Design review of a nanobody against a Chloroflexota protein

The target was the pyridoxamine 5'-phosphate oxidase putative domain-containing protein from Chloroflexota.

Target sequence: MLNRLRERLTDLLAHQNVCIFSANEPGGASGGGVWAVPVRYHSHGLAVDCLVPRWADASFYLEQNPQVLLIIRSSDGVPLRWLQYRGRAHILPAPDWPELLPKEDAQTPPETRYLAVRIQPTRIDLIDEAKGWGVLESLEF

Starting nanobody, numbered sequentially along the chain: DVQLQESGGGLVQAGGSLRLSCAASGSTSGIFARGWWRQAPGKEREFVARIDIAGSTLLADSVKGRFTISIDSAENTLALQMNRLKPEDTAVYYCFAYEFDEYWGQGTQVTVSS

All structures and binding effects described here were computed, not measured.

Mutant 1. With Y98L, the binder's predicted engagement with the target was severely impaired. Tyr98 in CDR3 had hydrogen-bonded to the backbone of target Pro38 and rested against Pro38, Pro53 and Trp55. Leucine lacks both ring and hydroxyl, which may be why no reliable binding pose emerged. The starting design remained the template, the best design so far.

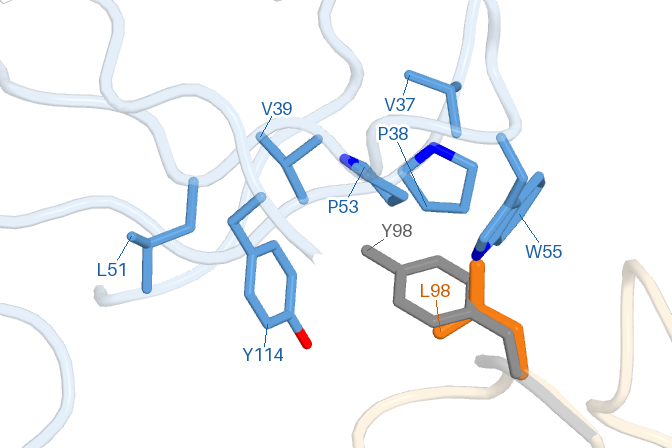
Y98L laid onto the template's pose, with the old side chain in gray, the new one in orange and target residues, including Pro38, Pro53 and Trp55, in blue. In every panel, a dashed line is a polar contact in that particular model; the description keeps to bonds found in a majority of the models.

Mutant 2. With the template as the baseline, D101R raised predicted affinity. Asp101 in CDR3 had formed a salt bridge with target Arg40, whereas the arginine lay against Arg40 despite their like charges. The backbone of binder Phe100 also gained a hydrogen bond to Arg40, and these new contacts may have outweighed the repulsion. D101R was carried forward.

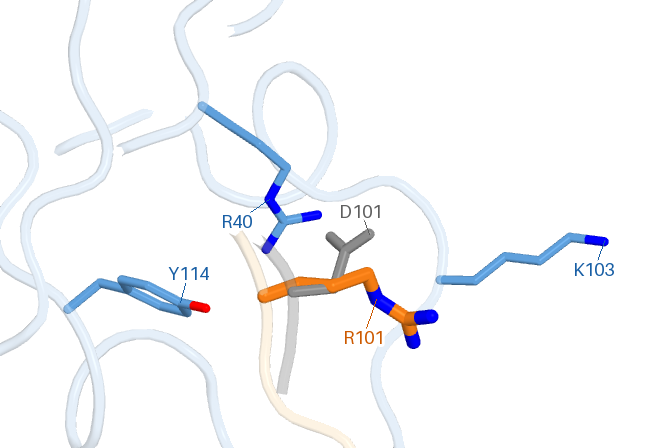
D101R beside target Arg40, Lys103 and Tyr114.

Mutant 3. F32W was predicted to roughly preserve affinity. Phe32 in CDR1 had touched target Val37, Pro38 and Trp55, and tryptophan kept only the first two. Binder Arg101 traded its packing against target Arg40 for a salt bridge with Asp105, while binder Gln39 lost a hydrogen bond to target Gln107. Gains and losses apparently balanced, and the template was kept.

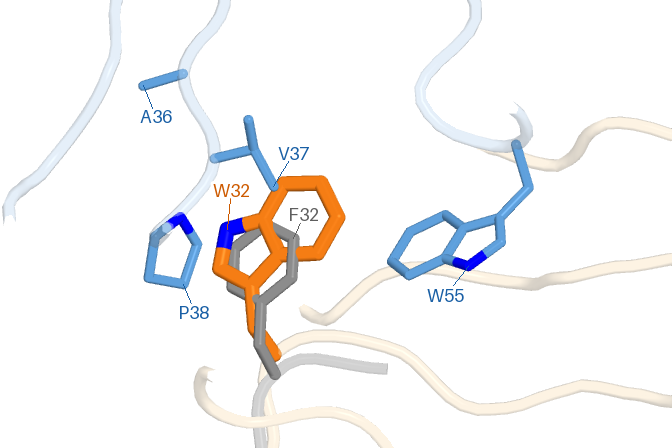
F32W with target Val37, Pro38 and Trp55.

Mutant 4. E102P left the binder's modelled hold far looser than the template's. Glu102 in CDR3 had made a salt bridge with target Arg113 and a hydrogen bond to Tyr114. Proline can make neither and also restricts the backbone, and either effect could explain why the complex could not be modelled with confidence.

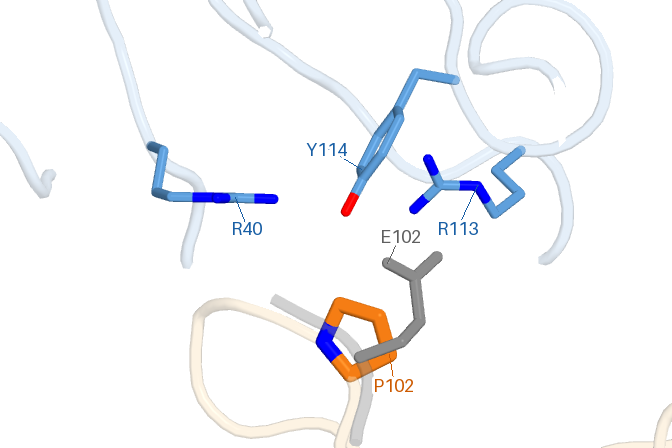
E102P near target Arg40, Arg113 and Tyr114.

Mutant 5. For F32M/L58I, the prediction was little change from the template. Met32 kept target Pro38 and Trp55 but lost Val37, and position 58 in CDR2 shifted from target Trp55 to Asp57. Elsewhere, binder Phe47 and Tyr98 each lost some packing while binder Trp37 and Phe100 gained some, suggesting an even exchange. Neither mutation was kept.

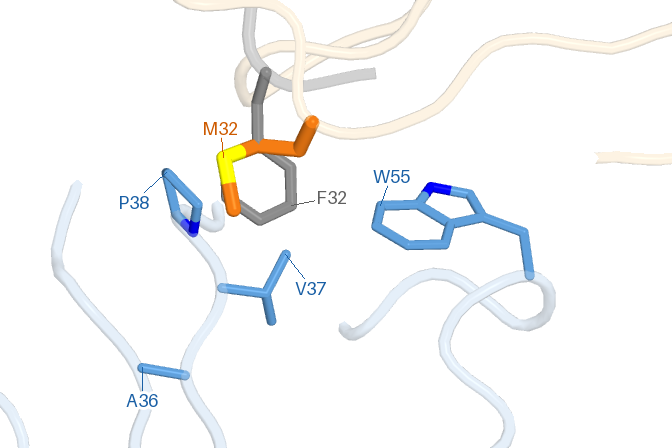
F32M with target Val37, Pro38 and Trp55.

Mutant 6. When the binder took on L58K/E99Y, its expected engagement was enhanced. Lys58 retained leucine's contact with target Trp55 and added a salt bridge to Asp57, as suits a long aliphatic chain with a charged tip. In CDR3, Glu99 had only grazed target Pro38, and Tyr99 found no lasting partner. Binder Phe100 gained target Ile20, while binder Phe32 lost Trp55. The salt bridge was a plausible cause, but neither mutation was tested alone. Both entered the template.

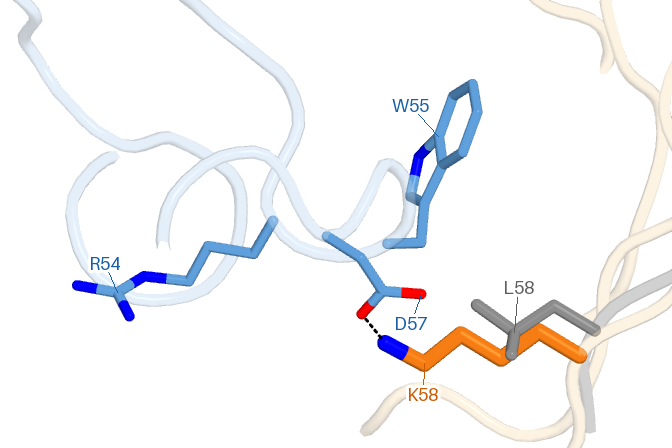
L58K beside target Arg54, Trp55 and Asp57.

Mutant 7. Relative to the new template, F100M lowered predicted affinity. Phe100 in CDR3 had covered Val18, Ile20, Pro38 and Val39 on the target's strands. Methionine kept the backbone hydrogen bond to target Arg40 but lost Ile20 and Val39, suggesting that this hydrophobic patch prefers a broad ring. Phenylalanine stayed.

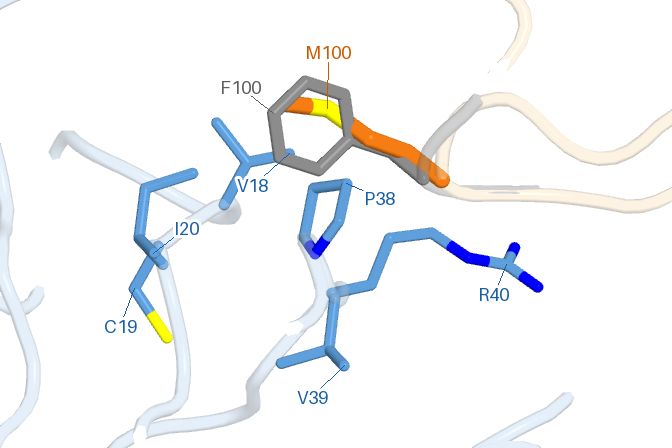
F100M with target Val18, Ile20, Pro38, Val39 and Arg40.

Mutant 8. I53N was computed to be affinity-enhancing. Neither isoleucine nor asparagine at this CDR2 position made sustained contact with the target. Binder Phe32 regained target Trp55, and binder Gln39 lost its hydrogen bond to target Gln107, so the contacts did not clearly explain the gain. I53N joined the template.

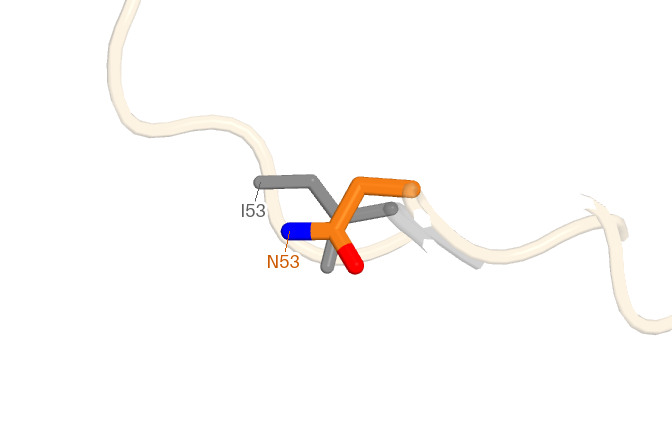
I53N, with no target residue near enough to be drawn.

Mutant 9. R50L left the predicted hold looser than the template's. Arg50 in CDR2 had lain against target Trp55 and hydrogen-bonded to its backbone, and leucine kept only the packing. Binder Lys58 picked up a hydrogen bond to that backbone but stopped packing against Trp55 and Asp57, which appeared to be incomplete compensation. Arginine was retained.

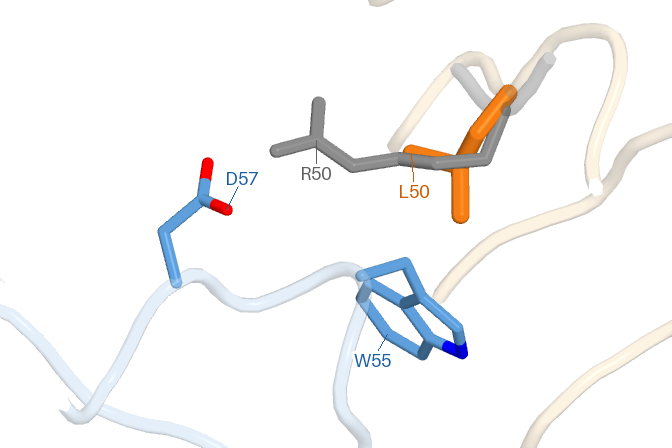
R50L beside target Trp55 and Asp57.

Mutant 10. For F96V/Y98F, the prediction was a large regression from the template. Both original CDR3 rings had contacted target Trp55, and the mutant had no dependable pose. The smaller side chain at 96, the loss of the hydroxyl at 98, or both could have been responsible.

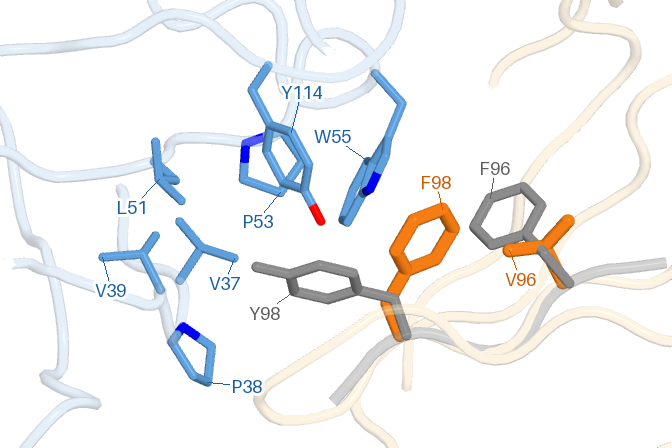
F96V/Y98F with target Pro38, Pro53 and Trp55.

Mutant 11. With A33W/Y98V, expected engagement was greatly impaired. Ala33 in CDR1 had sat against target Trp55, where tryptophan might not fit, and valine could not supply the ring or hydroxyl of binder Tyr98. No convincing complex was obtained, and the two effects could not be separated.

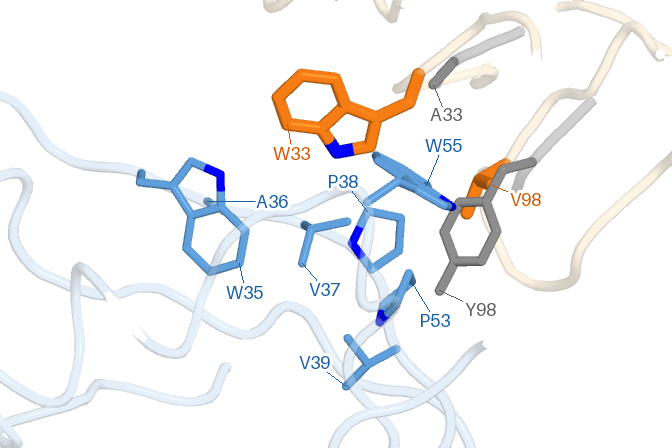
A33W/Y98V with target Trp35, Pro38, Pro53 and Trp55.

Mutant 12. Against the template, R50F sharply lowered predicted affinity. Like leucine, phenylalanine touched target Trp55 without bonding to its backbone. Binder Lys58 again lost its packing, this time with no replacement hydrogen bond, and binder Glu102 lost its bond to target Tyr114. Those differences may explain why it fared worse than R50L.

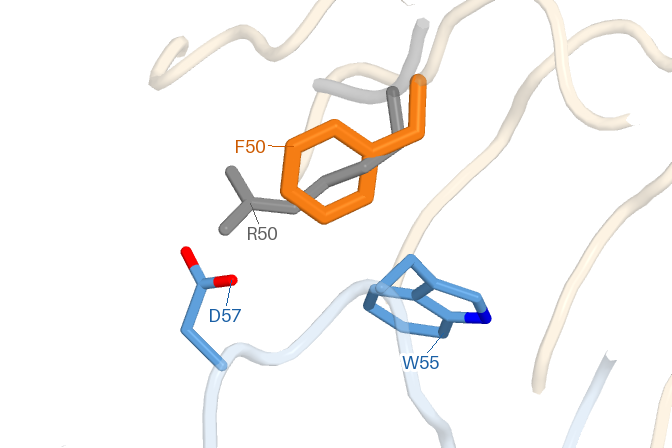
R50F beside target Trp55 and Asp57.

Mutant 13. E102P, now made on the updated template, was predicted to be strongly affinity-lowering. It again removed the glutamate that engaged target Arg113 and Tyr114, and again the binder could not be placed reliably. The mutations adopted in between did not appear to make Glu102 dispensable.

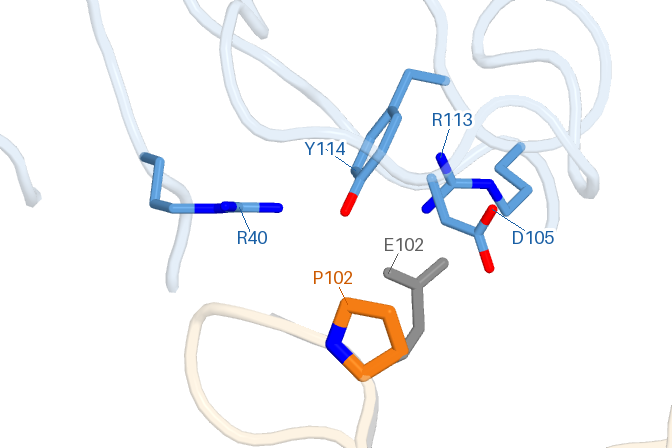
E102P with target Arg40, Asp105, Arg113 and Tyr114.

Mutant 14. R50D left the computed hold much looser, with no trustworthy pose. Aspartate is short, cannot donate arginine's hydrogen bond to the backbone of target Trp55, and might also be repelled by target Asp57.

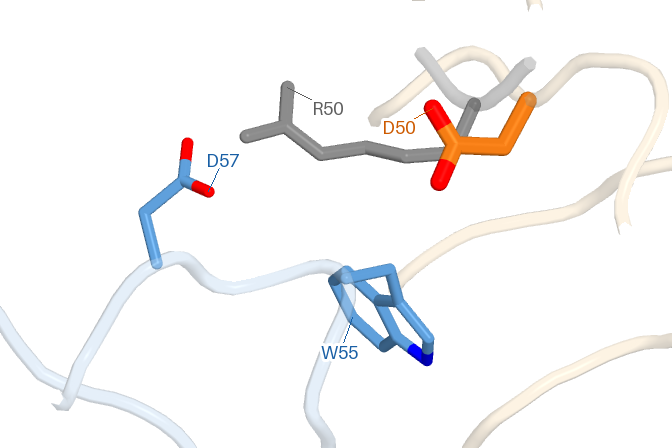
R50D beside target Trp55 and Asp57.

Mutant 15. For F32L/F96A, the modelled result was a steep decline from the template. Leu32 lost target Val37, and Ala96 no longer reached Trp55. Binder Phe47 and Lys58 also came away from Trp55, although binder Arg50 gained a salt bridge with target Asp57. Met32 had made the same contacts as Leu32 in a tolerated mutant, which pointed toward F96A without isolating it.

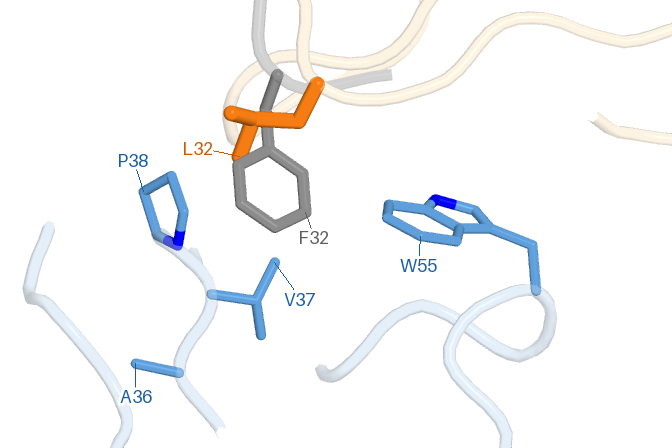
F32L with target Val37, Pro38 and Trp55.

Mutant 16. When the binder took on Y98I, its predicted engagement was badly impaired. As with leucine, no credible pose replaced the one in which tyrosine met target Pro38, Pro53 and Trp55. Hydrophobicity alone seemed insufficient at this position.

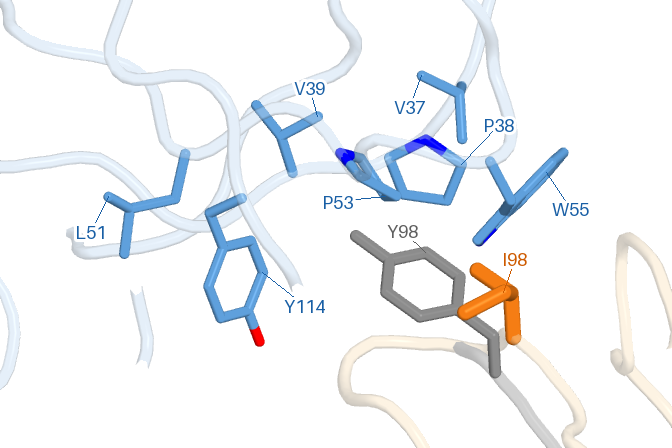
Y98I with target Pro38, Pro53 and Trp55.

Mutant 17. Compared with the template, Y99W/F100M greatly lowered expected affinity. Trp99 settled against target Pro38, which tyrosine had only brushed, while Met100 again lost target Ile20 and Val39. Binder Lys58 lost target Trp55, and binder Arg101 gained a salt bridge with target Glu104. The drop exceeded that for F100M alone, so tryptophan may have added a cost, though the templates differed.

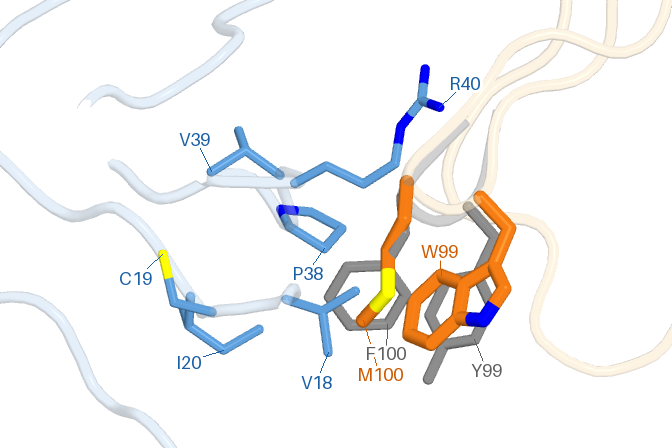
Y99W/F100M with target Val18, Ile20, Pro38 and Val39.

Mutant 18. R50K/Y98R was computed to be strongly affinity-lowering, and its pose was uncertain. It replaced the side chains that had bonded to the target backbone at Trp55 and Pro38. Arginine at 98 probably suited the nonpolar surroundings poorly, so the result said little about lysine at 50.

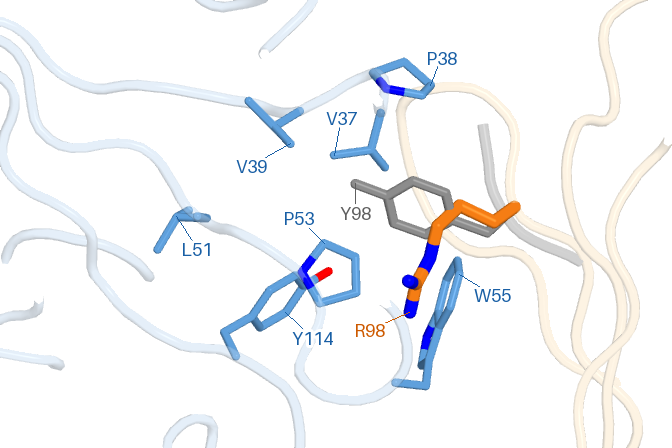
Y98R laid onto the template's pose, with target Pro38, Pro53 and Trp55.

The best design was mutant 8, which carried I53N/L58K/E99Y/D101R. It was predicted to bind far better than the starting nanobody, and its interface was modelled with confidence.

Final sequence: DVQLQESGGGLVQAGGSLRLSCAASGSTSGIFARGWWRQAPGKEREFVARIDNAGSTKLADSVKGRFTISIDSAENTLALQMNRLKPEDTAVYYCFAYYFREYWGQGTQVTVSS

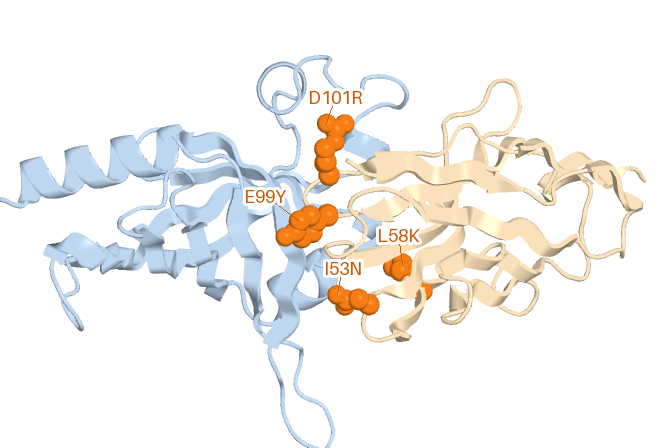
The final complex, with the target in pale blue, the binder in pale orange and the side chains of I53N/L58K/E99Y/D101R as orange spheres.

The predictions favored a binder that surrounded target Trp55 and covered the neighboring hydrophobic strands. On the binder, that meant tyrosine at 98 for packing and a hydrogen bond to the target backbone, phenylalanine at 100 and probably at 96, and supporting contacts from Ala33, Phe47 and a large hydrophobic residue at the more tolerant position 32. Around this core they favored Arg50 for the backbone of target Trp55, Glu102 for target Arg113 and Tyr114, and arginine over aspartate at 101, despite the nearby target Arg40. Binder Lys58, which paired with target Asp57, was favored together with Tyr99, and Asn53 helped without steady contact. The changes to avoid were aliphatic residues at 98, hydrophobic or acidic residues at 50, methionine at 100, proline at 102 and probably small side chains at 96.